Redesigning an antibody against SdhE

The target is SdhE, an FAD assembly factor from Alphaproteobacteria. Its site is mostly helical, with charged side chains beside hydrophobic ones and loops nearby.

Target sequence: MCFSSFQWKVTSMSDQGYNPHKDINLEDRRRRLLFRAWHRGIKELDLIFGNFVEANKDSFSNADCEWFEILFEEQDHEILGWVTKGIDVPEKFQGEMMDRLQKLDFMTLKAK

Starting antibody Fv: VH: EVQLVQSGAEVKKPGESLKISCKGSGYTFNSYRDGWVRQMPGKGLEWMGDIFPAIGDTTYSEKFKVQVTISADKSISTAYLQWSSLKASDTAMYYCARRGLLKSDKPPGALGYWGQGTLVTVSS VL: DIVMTQTPLSLSVTPGQPASISCRSSQSLVDRYGDNYLHWYLQKPGQSPQLLIYKASNRASGVPDRFSGSGSGTDFTLKISRVEAEDVGVYYCSQTVQDPITFGQGTKVEIK

Here is the predicted structure of the unmutated complex.
Amino acid sequence: MCFSSFQWKVTSMSDQGYNPHKDINLEDRRRRLLFRAWHRGIKELDLIFGNFVEANKDSFSNADCEWFEILFEEQDHEILGWVTKGIDVPEKFQGEMMDRLQKLDFMTLKAK
Amino acid sequence: EVQLVQSGAEVKKPGESLKISCKGSGYTFNSYRDGWVRQMPGKGLEWMGDIFPAIGDTTYSEKFKVQVTISADKSISTAYLQWSSLKASDTAMYYCARRGLLKSDKPPGALGYWGQGTLVTVSS
Amino acid sequence: DIVMTQTPLSLSVTPGQPASISCRSSQSLVDRYGDNYLHWYLQKPGQSPQLLIYKASNRASGVPDRFSGSGSGTDFTLKISRVEAEDVGVYYCSQTVQDPITFGQGTKVEIK
Repeated sequence: MCFSSFQWKVTSMSDQGYNPHKDINLEDRRRRLLFRAWHRGIKELDLIFGNFVEANKDSFSNADCEWFEILFEEQDHEILGWVTKGIDVPEKFQGEMMDRLQKLDFMTLKAK
Repeated sequence: EVQLVQSGAEVKKPGESLKISCKGSGYTFNSYRDGWVRQMPGKGLEWMGDIFPAIGDTTYSEKFKVQVTISADKSISTAYLQWSSLKASDTAMYYCARRGLLKSDKPPGALGYWGQGTLVTVSS
Repeated sequence: DIVMTQTPLSLSVTPGQPASISCRSSQSLVDRYGDNYLHWYLQKPGQSPQLLIYKASNRASGVPDRFSGSGSGTDFTLKISRVEAEDVGVYYCSQTVQDPITFGQGTKVEIK
């Protein structure tokens, strides 16, 4: 199961309606997500998401990464309100990942 | 209704320790930074620092960072300002204030709500 | 640290007359999105400070429209169109574009 076999399959799929955003290597997708998580632009969100993603990214599926990618398109003050339970979470972001974020129990092991 | 209620006035001697409190109600305590502002008698306002209780992140003004400790107990929506050894020059009014971060409140960064103040008098 | 300088430091006003307070900062108070993080507070005698104006020109809830703020960058003005007896106290400008939060020296407003 080598990387070039994976890339070959991706190239073949481009002739059949290929979406380049969905063919990014999962490991590269996780690294890109980690960078975005540390660079939200509000200190509070940098610390929350940077620590969470760094601690958990090795278990993220493509669906997990997509959930964060969609979340990060929202305004940061809304996101902060959701994670700290100051604003009701929109239905599309409700679920296990938001529940884990709202626990805010993952700061103790990571320095920036 | 948002309220910040501070602990009562204190009369202390130099060298004594002190911990004063600020209890927030009517809002989600974890969604805001709780800040402390000193006002010496007849003087202006000085920001001392603040805390984001959700994650325990503190920021101090350089002037105060070795002189006081800011902490919070989010289970009781309370922030604290603490001295290990008071000096006569610590005599002042101390305000807590909520720094807004949520879109639905006052803009981020502004000190939108203030406690009633805690007068600390340090004299021999 | 951003130094905030208010002028005048003291102001004696006949009731019903206008008042104007200047605030200048040692650095721009504009964030990367174009907002001016300059705020005005009033501390009435024996009371806690209260927010009057946030982000240069926005009145806080419950603040009468005789109070207005203007300016951008490093130069800001608070105006009171008609001073009333309840407006006496010390006015402070403050910036929150960067930590530490800093305040002007205060402008004491009195009725003559």

Nothing here comes from an experiment: all structures and binding outcomes are computed. Numbering runs sequentially along each chain and follows no antibody scheme.

At the start, heavy-chain Arg33 and Asp57 form salt bridges with target Glu44 and Lys43, respectively. Heavy-chain Phe52, Leu101 and Leu102 gather around target Leu80, while heavy-chain Ile55 rests on target Leu47, Ile48 and Met107. Each round alters the best design so far, called the template.

1. How do heavy-chain F52S and D57R alter the interaction? It is predicted to be greatly diminished, and the antibody cannot be placed reliably. Heavy-chain Phe52 covers target Glu44 and Leu80 in the template. Serine probably leaves a gap there, while arginine replaces the acidic partner of target Lys43 with a like charge.

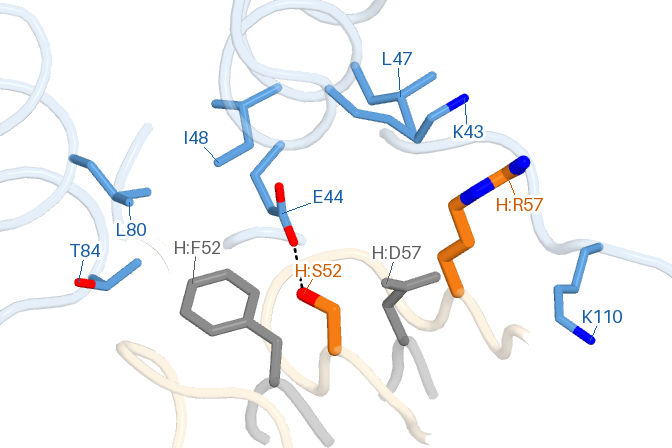
Heavy-chain F52S and D57R, with old side chains in gray, new ones in orange, and target residues including Lys43, Glu44 and Leu80 in blue. In every panel, a dashed line is a polar contact in that particular model; only those that persist from model to model count as bonds in the text.

2. Does the antibody bind better with heavy-chain N30R and I55A? No, it is predicted to bind far worse. The arginine hydrogen-bonds to the target backbone at Lys103 and Leu104, but the short alanine loses target Ile48. The antibody also shifts, giving up its hydrogen bond to target Thr84 and its contact with Gly86, which may outweigh the gains.

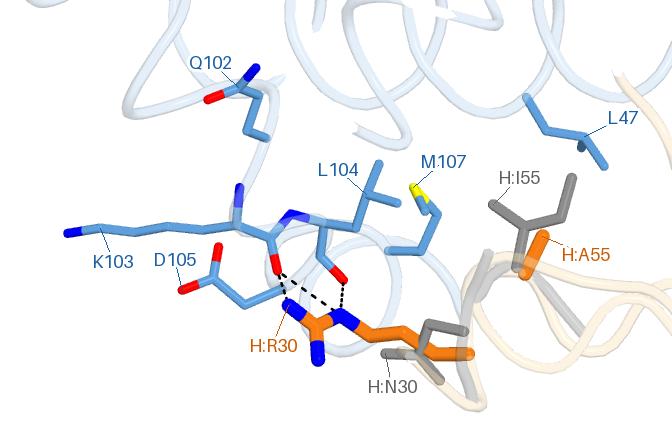
Heavy-chain N30R and I55A near target Leu47, Lys103 and Leu104, with the old antibody laid onto the new pose.

3. Would the heavy-chain S31R and R33K variant bind less well than the template? No, it is predicted to bind better, and both changes carry forward. Heavy-chain position 31 trades a hydrogen bond to target Thr84 for packing against Leu80. The lysine keeps the salt bridge to target Glu44 without the old arginine's closeness to target Lys43, plausibly easing repulsion. Either change could be responsible.

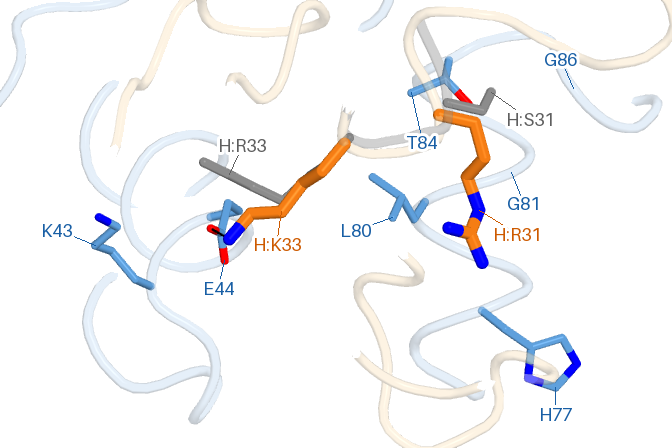
Heavy-chain S31R and R33K beside target Lys43, Glu44, Leu80 and Thr84.

4. What is the net effect of heavy-chain N30D and I55L? A predicted loss in binding. Aspartate, like the asparagine it replaces, only grazes the target. Leucine keeps target Leu47 and Ile48 but loses Glu44 and Met107, suggesting that side-chain shape matters on this patch as well as hydrophobicity.

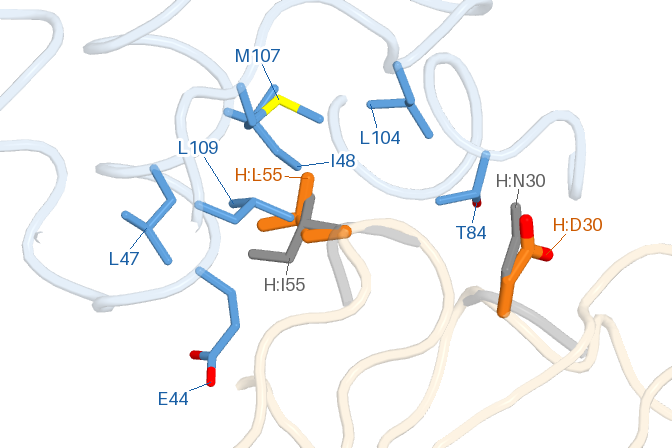
Heavy-chain N30D and I55L near target Leu47, Ile48, Thr84 and Met107.

5. Compared with the template, do heavy-chain R31V and A54L improve binding? No, predicted binding declines sharply, with no dependable pose. The arginine that lies against target Leu80 is gone, and leucine may be too bulky where alanine just brushes target Thr84 and Leu104.

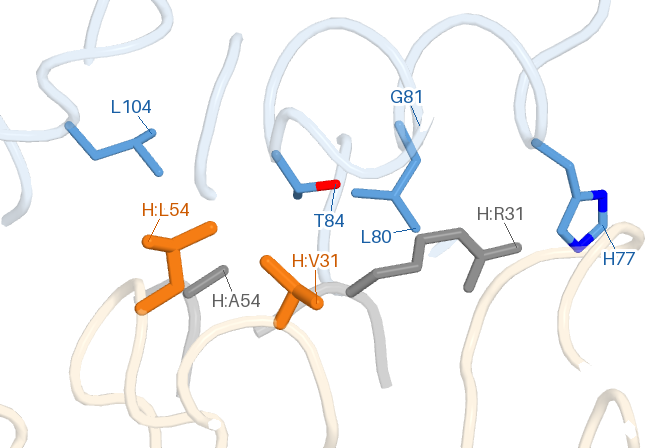
Heavy-chain R31V and A54L near target Leu80, Thr84 and Leu104.

6. Do heavy-chain I55R and L102K push affinity up or down? Far down, by prediction, and the placement becomes uncertain. The template's isoleucine sits on the target's Leu47 patch, and its leucine meets target Asp76, His77 and Leu80. Burying charges against the hydrophobic parts of these surfaces is probably costly, even with acidic residues nearby.

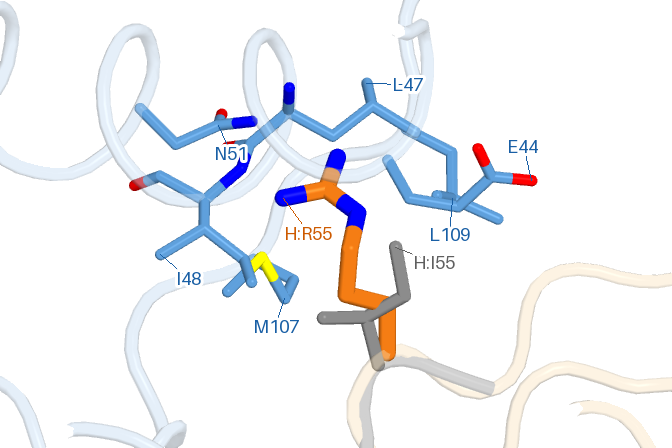
Heavy-chain I55R laid onto the earlier pose, near target Leu47, Ile48 and Met107.

7. How do heavy-chain T28N and N30L affect the interaction? It is predicted to be enhanced, and this variant becomes the template. Asparagine keeps the threonine's contact with target Gly86 and turns packing on Thr84 into a hydrogen bond. Leucine settles against the same Thr84, which heavy-chain Asn30 hardly reaches. Together they appear to hold this helix end more snugly.

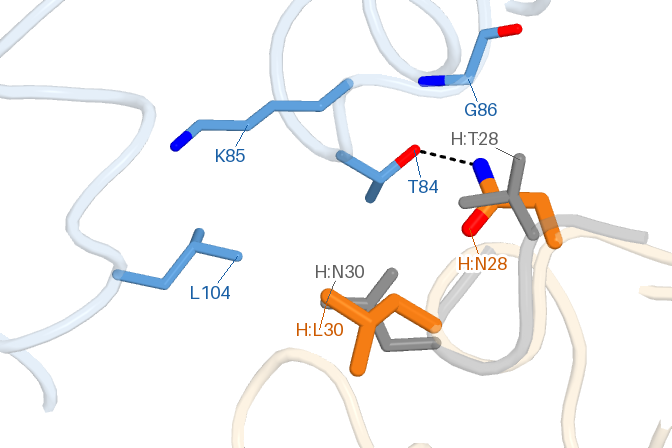
Heavy-chain T28N and N30L beside target Thr84, Lys85 and Gly86.

8. Is binding better with heavy-chain R31S and A54L? No, it is modelled as much worse. Serine still touches target Leu80, and leucine packs against target Thr84 and Leu104, which alanine only skims. These contacts do not explain the loss.

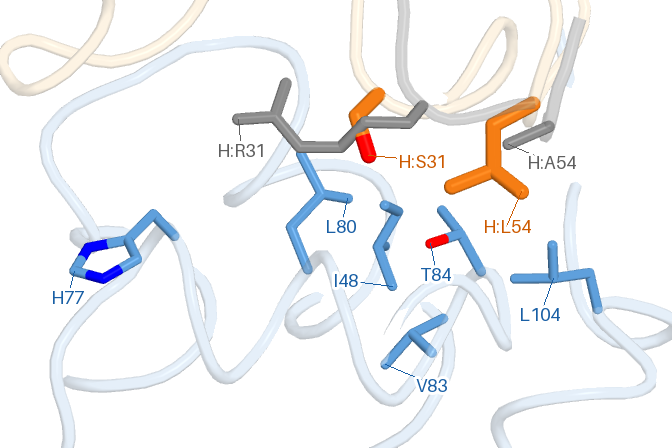
Heavy-chain R31S and A54L beside target Leu80, Thr84 and Leu104.

9. Would heavy-chain R31Y and K33I make the antibody bind less well? Yes, far less well in the prediction, which yields no trustworthy pose. Isoleucine cannot reproduce the lysine's salt bridge to target Glu44, and a rigid tyrosine ring may fit target Leu80 less easily than flexible arginine does.

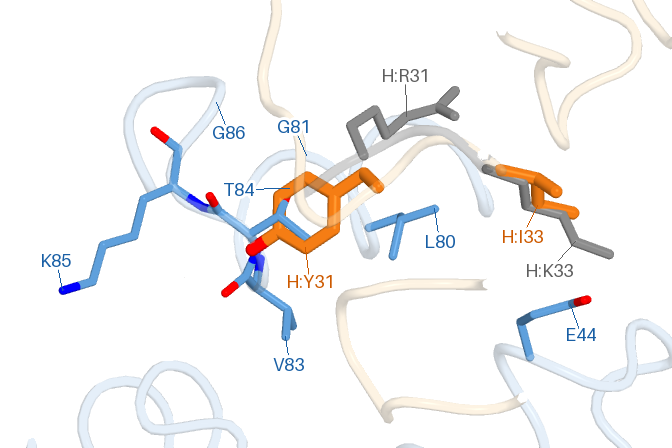
Heavy-chain R31Y and K33I laid onto the earlier pose, near target Glu44, Leu80 and Thr84.

10. What is the net result of heavy-chain L30F and D57Y? Essentially no predicted effect, so the template stays. Tyrosine replaces the salt bridge to target Lys43 with packing and still meets Leu47, while phenylalanine loosens the contact with target Thr84. The antibody shifts, losing its hydrogen bond to Thr84 but gaining contact with target Gly81, among other exchanges that seem to cancel.

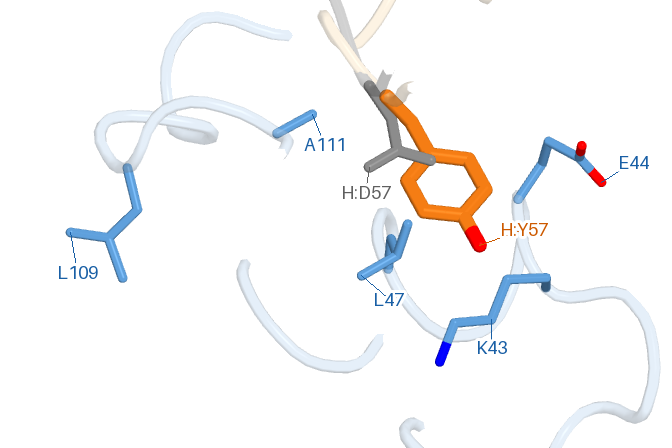
Heavy-chain D57Y beside target Lys43, Glu44 and Leu47.

11. Does the version with heavy-chain R31F and G56N improve on the template? No, computed binding falls steeply, and no clear arrangement emerges. Phenylalanine replaces the arginine against target Leu80. Heavy-chain Gly56 has no consistent target contact, so any harm from replacing it may come through the loop's shape.

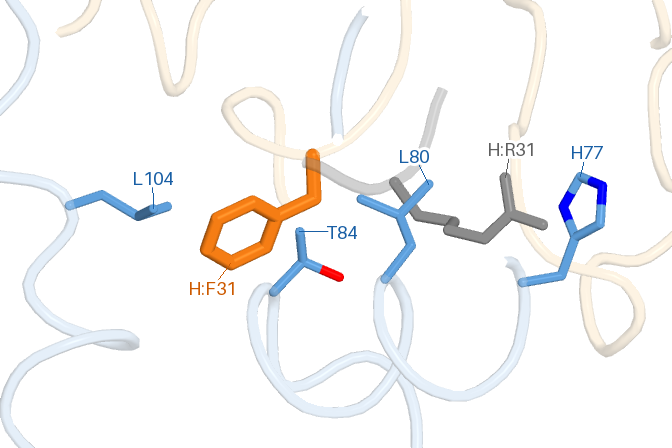
Heavy-chain R31F near target His77, Leu80 and Thr84.

12. Which way do heavy-chain K33R and F52V move affinity? A long way down, as modelled, leaving the pose unresolved. Arginine may bring back the starting design's close approach to target Lys43, and valine offers much less surface than phenylalanine for covering target Glu44 and Leu80.

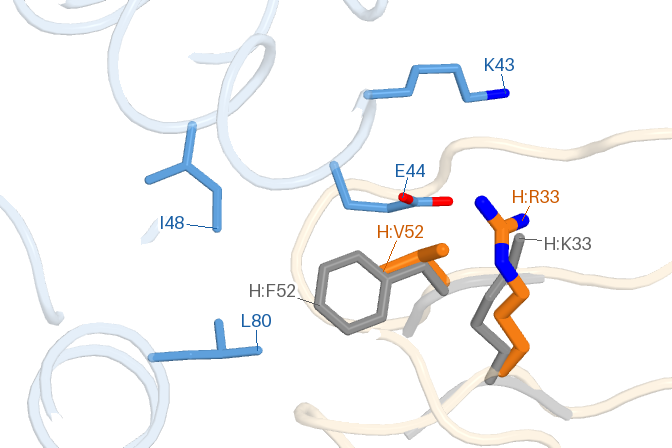
Heavy-chain K33R and F52V laid onto the earlier pose, near target Lys43, Glu44 and Leu80.

13. What do heavy-chain F52M and L101H do to the interaction? They greatly diminish it in the prediction, and new contacts cannot be assigned. Both original side chains lie against target Glu44, and the phenylalanine also meets Leu80. Flexible methionine and more polar histidine may be poor substitutes for that packing.

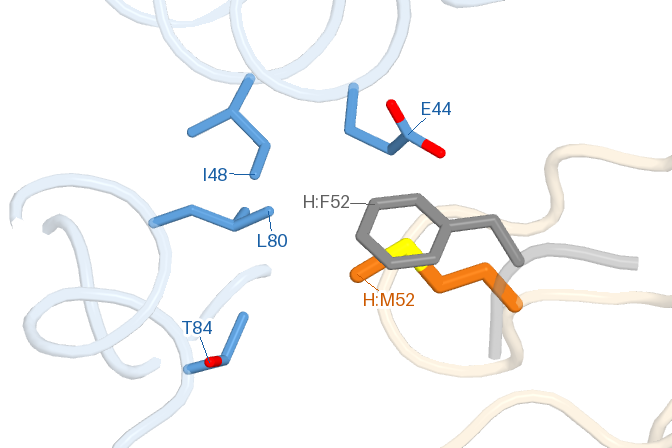
Heavy-chain F52M near target Glu44, Ile48 and Leu80.

14. Does the antibody bind better with heavy-chain N28S and R31Y? No, it is expected to bind far worse and finds no convincing position. Serine may be too short to keep the asparagine's hydrogen bond to target Thr84, and a ring again replaces the arginine at target Leu80.

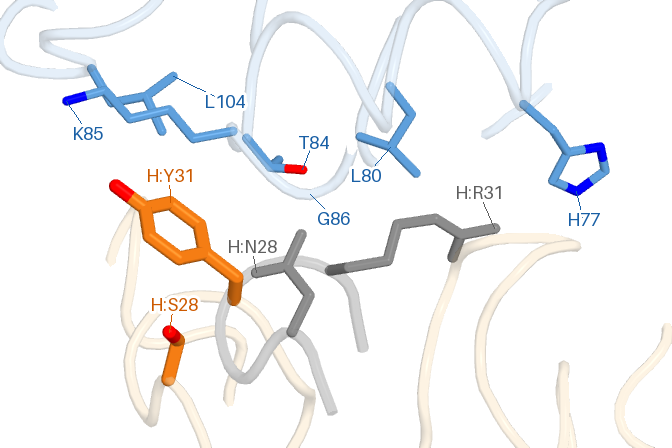
Heavy-chain N28S and R31Y near target Leu80, Thr84 and Gly86.

15. Would the heavy-chain L30Y and L101D variant bind less well? Yes, much less well by computation, with its placement in doubt. The template's leucines touch target Thr84 and Glu44, respectively. Aspartate would likely repel that glutamate, though the bulkier tyrosine may also contribute.

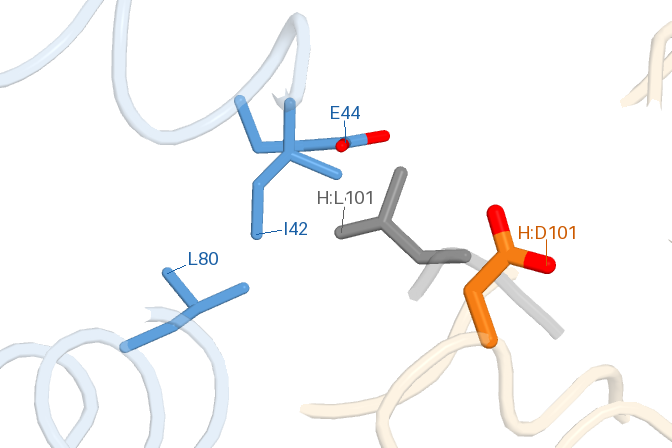
Heavy-chain L101D near target Ile42, Glu44 and Leu80.

16. On balance, what comes of heavy-chain R31P and S104Y? A net loss in predicted binding. Proline touches target Thr84 as well as Leu80, and tyrosine reaches target His77 more fully than serine does. The antibody shifts, however, and heavy-chain Asn28 loses its hydrogen bond while heavy-chain Leu30 and Phe52 lose packing, which may account for the decline.

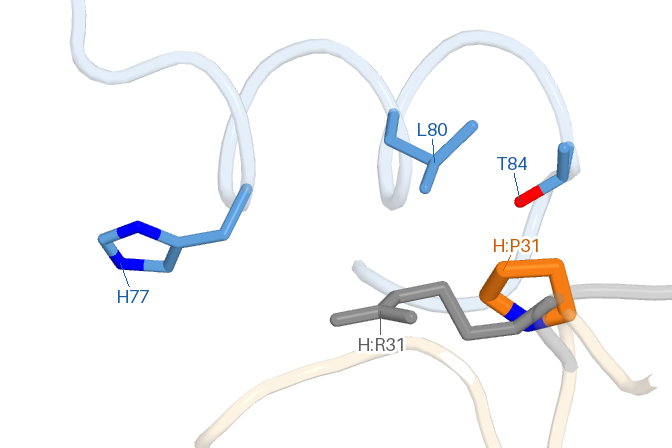
Heavy-chain R31P beside target His77, Leu80 and Thr84.

17. Is binding improved by heavy-chain D57W and light-chain R32S? No, it is predicted to be on a par, and the template is kept. Tryptophan gives up the salt bridge to target Lys43 but keeps Leu47 and adds Leu109, so hydrophobic contact may compensate. The light-chain arginine only brushes target Gly41, and the serine makes no lasting contact.

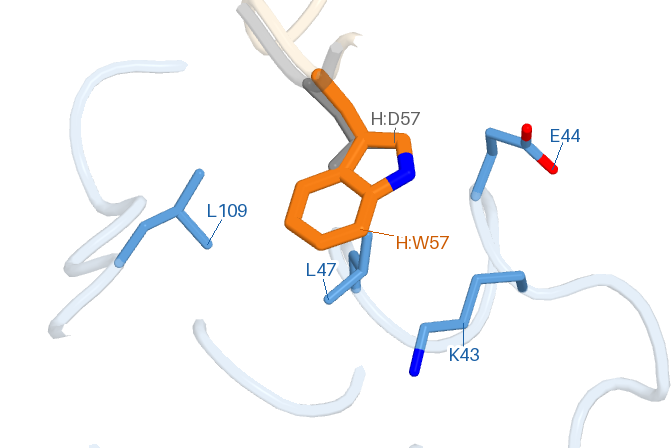
Heavy-chain D57W beside target Lys43, Leu47 and Leu109.

The best design overall is the one from round 7, carrying heavy-chain T28N, N30L, S31R and R33K. It is predicted to bind better than the start, and its interface is modelled with moderate confidence.

Final sequence: VH: EVQLVQSGAEVKKPGESLKISCKGSGYNFLRYKDGWVRQMPGKGLEWMGDIFPAIGDTTYSEKFKVQVTISADKSISTAYLQWSSLKASDTAMYYCARRGLLKSDKPPGALGYWGQGTLVTVSS VL: DIVMTQTPLSLSVTPGQPASISCRSSQSLVDRYGDNYLHWYLQKPGQSPQLLIYKASNRASGVPDRFSGSGSGTDFTLKISRVEAEDVGVYYCSQTVQDPITFGQGTKVEIK

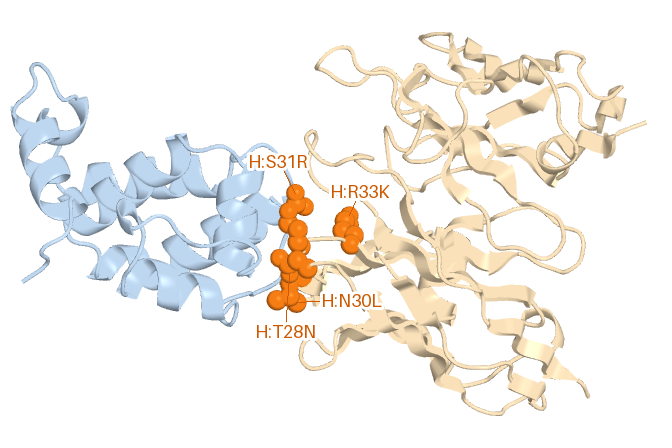
The whole final complex, with the target in pale blue, the antibody in pale orange, and side chains that differ from the start as orange spheres.

Against this target, the predictions favor an interface carried by the heavy-chain loops, although paired changes make each position's preference an inference. At the charged patch, they favor heavy-chain Lys33 pairing with target Glu44, alongside a hydrogen bond from heavy-chain Thr59 to target Lys43. Around it they favor well-fitted hydrophobic side chains: heavy-chain Phe52 over target Glu44 and Leu80, heavy-chain Ile55 on target Leu47, Ile48 and Met107, and heavy-chain Leu101 and Leu102 against target Glu44 and Leu80, respectively. They also favor long, flexible heavy-chain Arg31 along target Leu80, with heavy-chain Asn28 and Leu30 supplying a hydrogen bond and packing at target Thr84.

Heavy-chain position 57 appears to accept either an acid or a large aromatic residue. The predictions disfavor variants that shrink the hydrophobic contacts or put charge into them, enlarge heavy-chain Ala54 to leucine, replace heavy-chain Arg31 or Phe52, or remove the positive charge facing target Glu44.